# Interface edits in a minibinder against ribonuclease VapC

## The binding surface and the starting design

The binder covers a mostly helical surface of the bacterial ribonuclease VapC. Leucine and isoleucine side chains give this surface a hydrophobic patch, and arginine, lysine and aspartate residues in the helices and adjoining loops supply charged groups. The binder is a 63-residue minibinder that lays two helices against it.

Target sequence: MIHLDTSFLIGALARGSPEDRKLREWLGASEHLGMSAIAWAEFLCGPIDKSVLKLATGIIRRRSSFAEEQAIIAARLFNESGRQRGTFVDCMIAATALSEGALIATSNVSDFRRFEPFGLKMAPC

Starting binder sequence: SKKQEEVEKLFEEARSFLEELVAKKKAGLLSPEETERREKEFEEKNKAYVEMFEEVYREMAAQ

The two are predicted to dock like this:
């Protein structure tokens, strides 16, 4: 399974983008695509046409819950990666992917590479 | 395979239809009735894509 963050999903909805090309490759390979509920909520905060939302819902097979297990992992990631201000949302997204053994796909790869020492794996780009 | 190529084709058809629909809505070029008709047509295309994806996925998982 591959978890998309919000930046990747937005990019993938633009025809011809690098994210679009990877998305179509994964769909053609029958890869399961998911998102953390945190990243999904962030996507929903945008002004989204209801039909665009239906397309996105069909792309994202799983919207993964953020519960106590994910909270414990997110806190560990934050505390052990330097407690940097403004990174906790990324910690929550990474923790959700880690809890399910999923790869992460993001347009902001540098923001998530800091979690690789803790077992986070990036989707092939 | 042919079914995997069909998944990509159906996705592209649904997305291209949606892009045109959204552009025309923003430009004010559709009546409410035309908007509803086109939205239902998009939903049919999107359903076709989702059903084909799920079929191919289940077939690969059964091996």
């Amino acid at each position: 399974m591959i978890h998309l963050d919000t930046s990747f999903l937005i990019g993938a909805l633009a025809r011809g983008s690098p994210e679009d090309r990877k998305l179509r490759e994964w769909l053609g390979a029958s890869e399961h695509l998911g998102m953390s509920a945190i990243a999904w909520a962030e996507f929903l905060c945008g002004p989204i046409d209801k039909s665009v939302l239906k397309l996105a819902t069909g792309i994202i097979r799983r919207r993964s819950s953020f519960a106590e297990e994910q909270a414990i992992i997110a806190a560990r990631l934050f505390n052990e990666s330097g407690r940097q201000r403004g990174t906790f949302v990324d910690c929550m997204i990474a923790a959700t992917a880690l809890s399910e053994g999923a790869l992460i796909a993001t347009s902001n790869v540098s923001d998530f590479r800091r979690f690789e020492p803790f077992g986070l794996k990036m989707a092939p780009c | 395979s042919k079914k995997q190529e069909e998944v990509e084709k159906l996705f592209e058809e649904a997305r291209s239809f949606l892009e045109e629909l959204v552009a025309k809505k923003k430009a004010g070029l559709l009546s409410p009735e035309e908007t509803e008709r086109r939205e239902k047509e998009f939903e049919e295309k999107n359903k076709a894509y989702v059903e084909m994806f799920e079929e191919v996925y289940r077939e690969m998982a059964a091996q």

All structures and binding effects described here are computed, and none has been measured. Each trial edits the current lead, meaning the best design so far, and is compared with it. Edits always refer to the binder.

## Trial 1: K25->Y

The edit K25->Y replaces a lysine in binder helix 1 that forms a salt bridge with target D49. With this edit, the complex is predicted to be far less stable. The variant cannot be placed reliably on the target, so the contacts of the tyrosine are unknown. A plausible cause is that a neutral ring cannot supply the positive charge that suits the aspartate. The starting design remains the current lead.

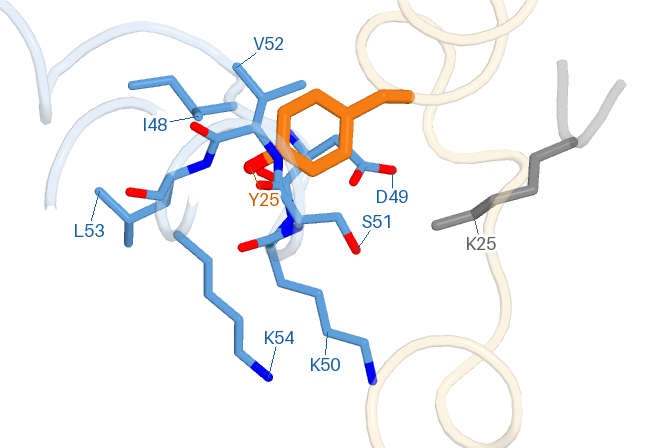
K25->Y overlaid on the earlier design's pose, with the old side chain in gray, the new one in orange and target residues, including D49, K50 and S51, in blue. Here and below, any dashes link polar atoms that lie close in one sampled model; the text counts only contacts that most of the models share.

## Trial 2: E12->D

Binder E12, in helix 1, pairs with target R15, and E12->D shortens it by one methylene group. Against the target, the variant is predicted to perform far worse than the current lead. No dependable bound structure emerges. Because the charge is unchanged, the loss may reflect shorter reach or the lower helix propensity of aspartate. The binder keeps E12.

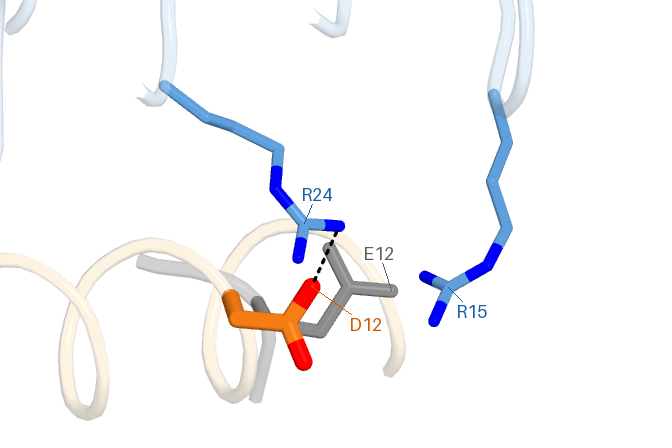
E12->D shown with target R15 and R24.

## Trial 3: N46->A

In binder helix 2, N46->A replaces an asparagine that hydrogen-bonds to the backbone of target K54. Predicted affinity is severely compromised, and the placement of the variant is uncertain. An alanine side chain cannot form that bond, which may help hold the helix in register with the target. The edit is dropped.

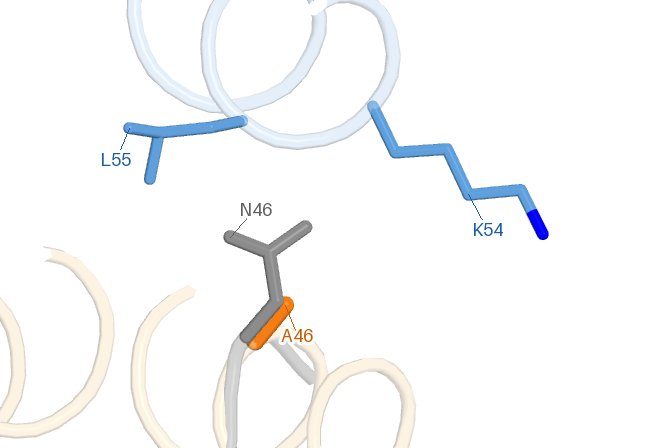
N46->A overlaid on the earlier design's pose, beside target K54 and L55.

## Trial 4: L18->I

The edit L18->I moves the branch point of a helix 1 side chain that rests against target S51, V52 and L55. In this mutant, modelled target binding is greatly diminished. Isoleucine still meets S51 and V52 but loses L55, while binder F53 gains a contact with target R61. The two isomers are similarly hydrophobic, so shape probably matters here, with leucine fitting the patch better. Leucine is retained.

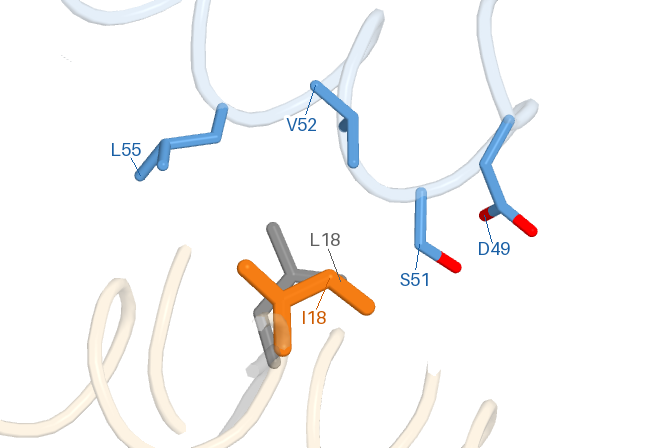
L18->I shown with target D49, S51, V52 and L55.

## Trial 5: Q4->R

Near the start of helix 1, Q4->R replaces a glutamine that touches target G28 and hydrogen-bonds to its backbone. By the model's reckoning, the variant is about as good a binder as the current lead. Arginine stays against G28 without the hydrogen bond, which suggests that this bond contributes little. The edit is not carried forward.

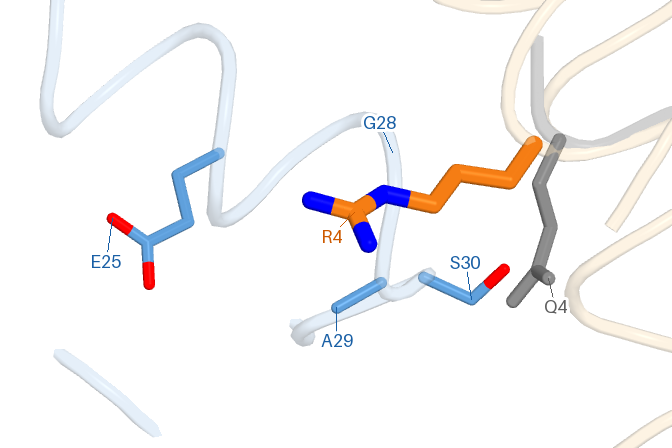
Q4->R shown with target E25, G28, A29 and S30.

## Trial 6: E43->W and M60->H

This trial combines two edits in helix 2. E43->W replaces a glutamate that lies against target K54 and forms a salt bridge with it, and M60->H replaces a methionine that contacts target S30. If the binder acquires both, the complex is expected to be far less stable. The calculation yields no trustworthy binding geometry. Loss of the salt bridge is a reasonable suspect, but the two effects cannot be separated, and neither edit is kept.

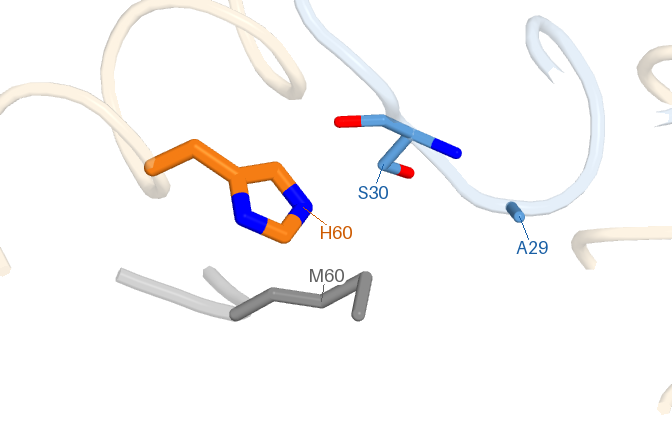
M60->H overlaid on the earlier design's pose, beside target A29 and S30.

## Trial 7: E39->D

Binder E39, in helix 2, forms a salt bridge with target K50, and E39->D draws its carboxylate closer to the backbone. The variant's computed performance against the target is far worse than that of the current lead. Its bound arrangement is too uncertain to interpret. As at binder position 12, aspartate may fall short of its partner or weaken the helix. Glutamate stays.

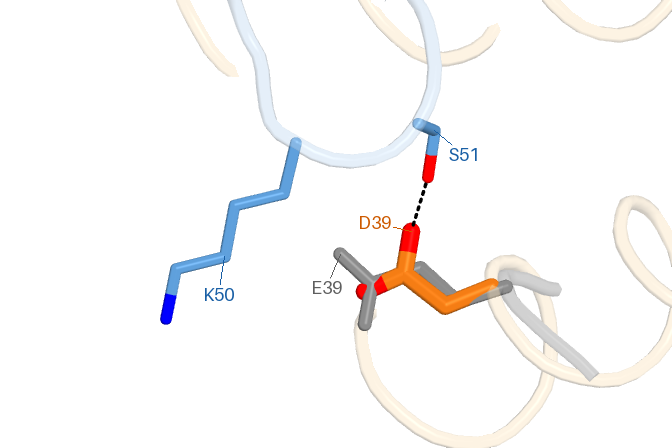
E39->D shown with target K50 and S51.

## Trial 8: Y57->H

Toward the end of helix 2, Y57->H replaces a tyrosine that sits against the target loop residues S30 and H32. Predicted affinity is improved. The histidine only grazes S30, so the contacts do not explain the gain, although a smaller ring may be easier to accommodate beside the loop. This variant becomes the current lead.

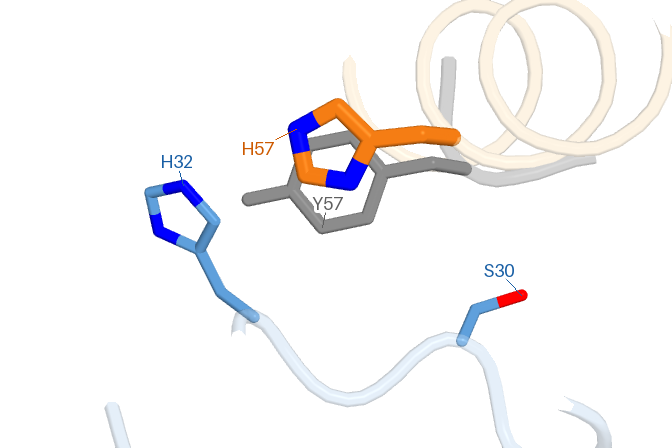
Y57->H shown with target S30 and H32.

## Trial 9: E54->Y

The edit E54->Y replaces a helix 2 glutamate that lies along target R61 and pairs with its charge. For this mutant, computed target binding is sharply diminished. Tyrosine still contacts R61 and hydrogen-bonds to it. Elsewhere, binder V22 gains contact with target D49, binder H57 touches and hydrogen-bonds to target H32, and binder F53 loses target L27. The bulky ring may disturb neighboring packing, but these mixed changes identify no clear cause. The edit is discarded.

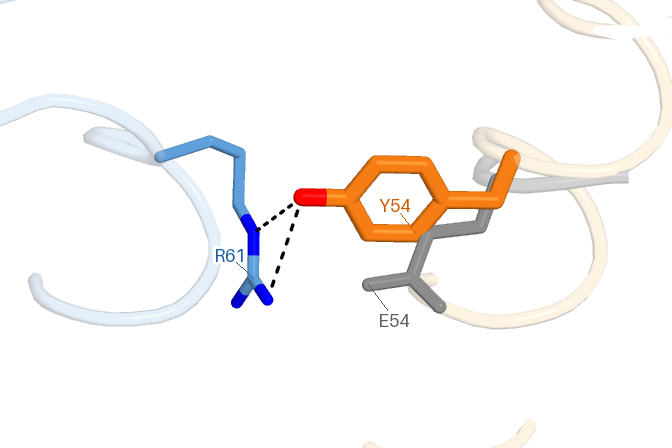
E54->Y shown with target R61.

## Trial 10: E8->M

In the current lead, binder E8 in helix 1 makes only marginal contact with target R24. The model rates the E8->M variant a stronger binder than the current lead. Methionine settles against target R24, L27 and G28, and binder E12 gains a salt bridge with R24. Some packing is lost, between binder Q4, F11 and R15 and target G28, R24 and L55, respectively. A flexible nonpolar side chain probably suits the target's L27 and the aliphatic stem of its R24 better than a carboxylate does. The edit is carried forward.

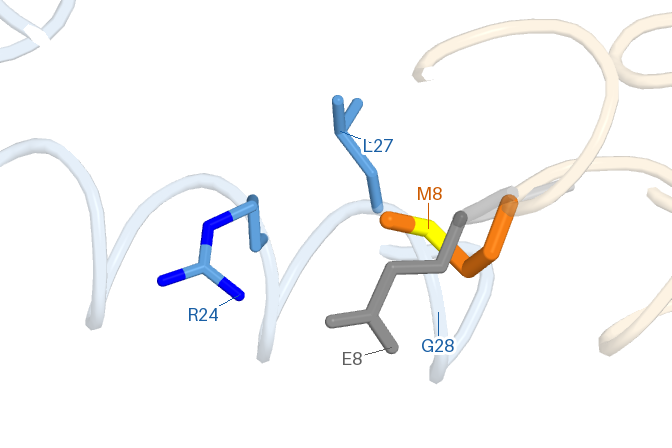
E8->M shown with target R24, L27 and G28.

## Trial 11: F53->W

The edit F53->W enlarges a helix 2 ring that now contacts target S30 and R61. With tryptophan in place, the complex is predicted to be more stable. The new ring lies against R61 alone. Binder R15 regains target L55, while binder Y49 takes over contact with target G58 from binder V50 and hydrogen-bonds to the G58 backbone. The benefit may therefore come indirectly, from a shift in how the helices sit. The variant becomes the current lead.

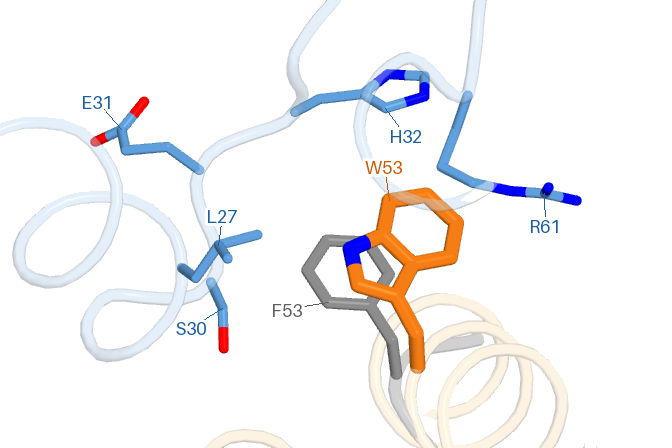
F53->W shown with target L27, S30, E31, H32 and R61.

## Trial 12: E43->R

The edit E43->R reverses the charge of the helix 2 glutamate that touches and pairs with target K54. Modelled affinity is heavily compromised, and no reliable complex is obtained. Arginine would put a positive charge beside the lysine, probably turning attraction into repulsion. This reading also fits trial 6, where the same acid is removed. The binder keeps E43.

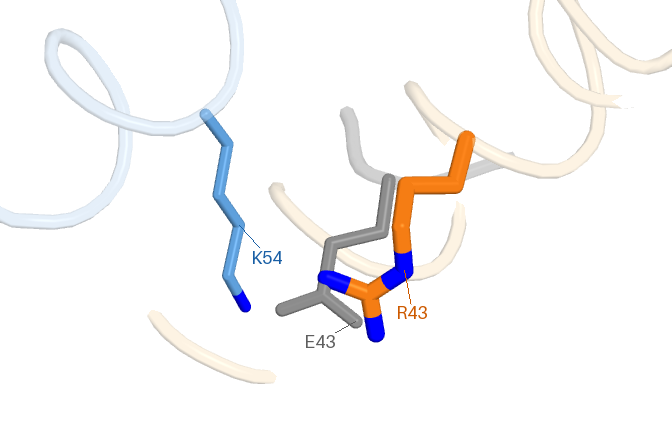
E43->R overlaid on the earlier design's pose, beside target K54.

## Trial 13: R15->W

Binder R15, in helix 1, forms a salt bridge with target D20, contacts target R15 and L55, and lies near the like charges of target R15 and R24. In the R15->W mutant, predicted target binding is diminished. Tryptophan spreads across target A12, L13, L23, R24 and L55, while binder F11 trades target L55 for R24. The wider nonpolar contact apparently does not compensate for the lost pairing with D20, even with the like charge removed. Arginine is retained.

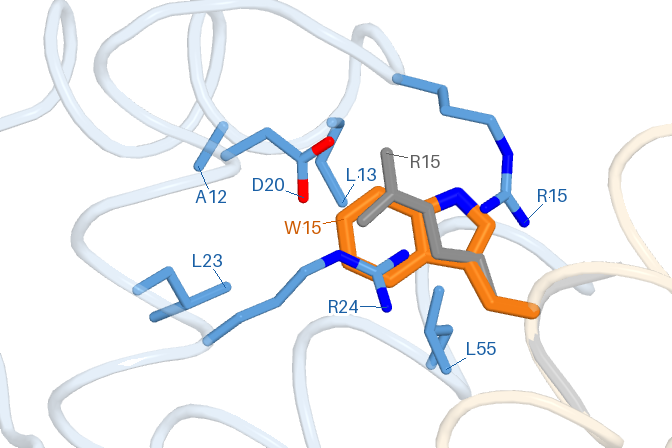
Binder R15->W shown with target A12, L13, R15, D20, L23, R24 and L55.

## Trial 14: F11->Y and W53->N

In helix 1, F11->Y adds a hydroxyl to a ring that contacts target L27, L55 and I59. In helix 2, W53->N replaces the tryptophan lying against target R61. By the model's estimate, the double variant is a stronger binder than the current lead.

Binder Y11 contacts target R24, L27 and I59, whereas N53 only brushes target R61. Binder R15 gains hydrogen bonds to the backbones of target A12 and L13, and now rests against L13 instead of target R15. Binder Y49 loses its interactions with target G58. Better seating of helix 1 may account for the gain, but neither edit can be credited alone. Both are carried forward.

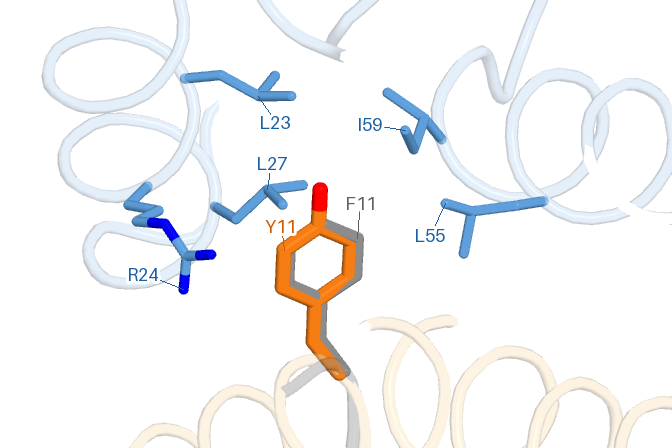
F11->Y shown with target L23, R24, L27, L55 and I59.

## Trial 15: L18->Y

The edit L18->Y puts an aromatic ring at the helix 1 position facing target S51, V52 and L55. The model judges this variant a far weaker binder than the current lead. Tyrosine touches the same residues, and binder Y49 and V50 gain contact with target G58, but the salt bridge between binder E39 and target K50 disappears. The larger ring may displace the binder. Together with L18->I, this suggests a site closely matched to leucine, which stays.

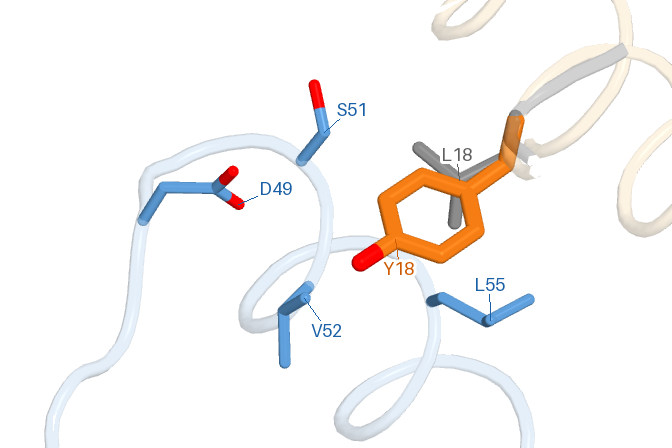
L18->Y shown with target D49, S51, V52 and L55.

## Trial 16: N46->Y

The edit N46->Y replaces the helix 2 asparagine that hydrogen-bonds to the backbone of target K54. If the binder takes on this edit, the complex is expected to be less stable. Tyrosine keeps a bond to that backbone and adds packing against target K54, L55 and G58. Binder F42 also reaches K54, and binder H57 hydrogen-bonds to target R61. These added contacts do not explain the decline. Since alanine also fares poorly, the position may need a compact polar side chain. The edit is dropped.

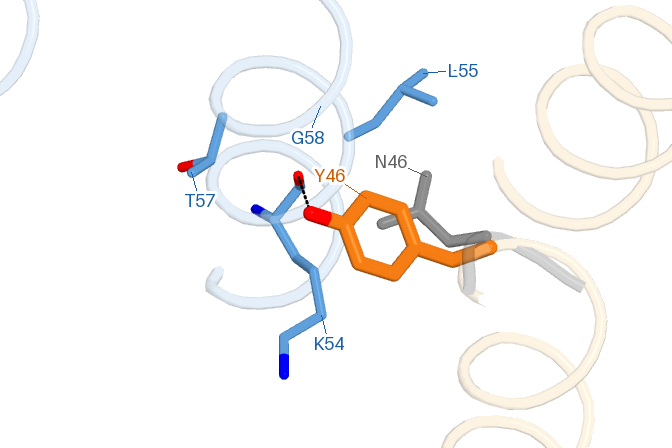
N46->Y shown with target K54, L55, T57 and G58.

## Trial 17: E54->A

In helix 2, E54->A removes the carboxylate that pairs with target R61. Predicted affinity is essentially unaltered. Alanine scarcely reaches R61, so the salt bridge appears dispensable in this design. The penalty for E54->Y is thus more plausibly due to the tyrosine than to the missing charge, although the two trials start from different designs. The current lead is unchanged.

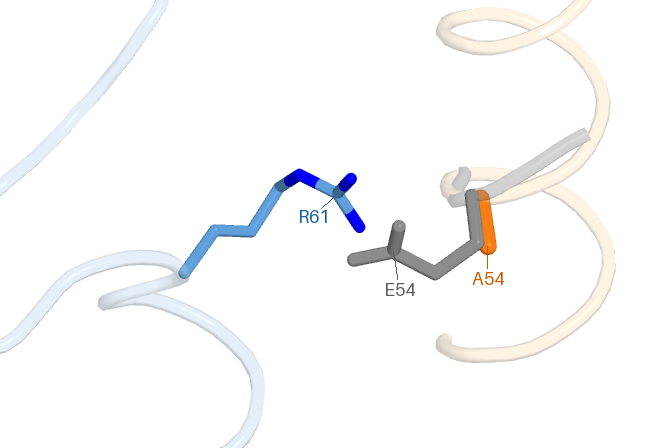
E54->A shown with target R61.

## The final design

The best design overall is the variant from trial 14, which differs from the start by E8->M, F11->Y, F53->N (by way of tryptophan) and Y57->H. It is predicted to bind far better than the starting design, and its interface is modelled with confidence.

Final binder sequence: SKKQEEVMKLYEEARSFLEELVAKKKAGLLSPEETERREKEFEEKNKAYVEMNEEVHREMAAQ

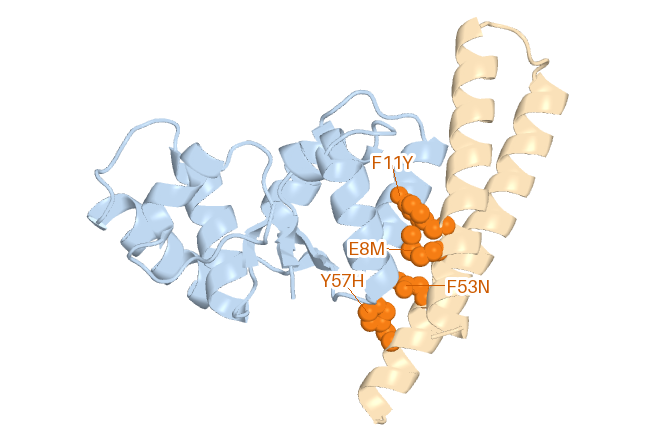
The whole final complex, with the target in pale blue, the binder in pale orange and the side chains that differ from the start as orange spheres.

## What this VapC surface favors in a binder

The predictions favor well-fitted nonpolar packing over target L27, V52, L55 and I59. Binder position 18 prefers leucine to either isoleucine or tyrosine, and position 8 prefers methionine to glutamate. Aromatic rings at binder positions 11 and 42 complete this layer, although Y11 is tested only alongside another edit and F42 is never varied.

Around that patch, the predictions favor complementary charges on long side chains: binder E12 with target R15 and R24, binder R15 with target D20, binder K25 with target D49, binder E39 with target K50, and binder E43 with target K54. Binder position 46 does best with asparagine bonded to the target backbone, and position 57 with histidine over tyrosine. Binder position 4 tolerates arginine and position 54 alanine, while position 53 need not be aromatic when Y11 is present.

The changes to avoid, on these predictions, are shortening binder E12 or E39 to aspartate, reversing the charge at position 43, trimming N46 to alanine, and placing large aromatic side chains at positions 15, 18, 25, 46 or 54, even where they add contacts.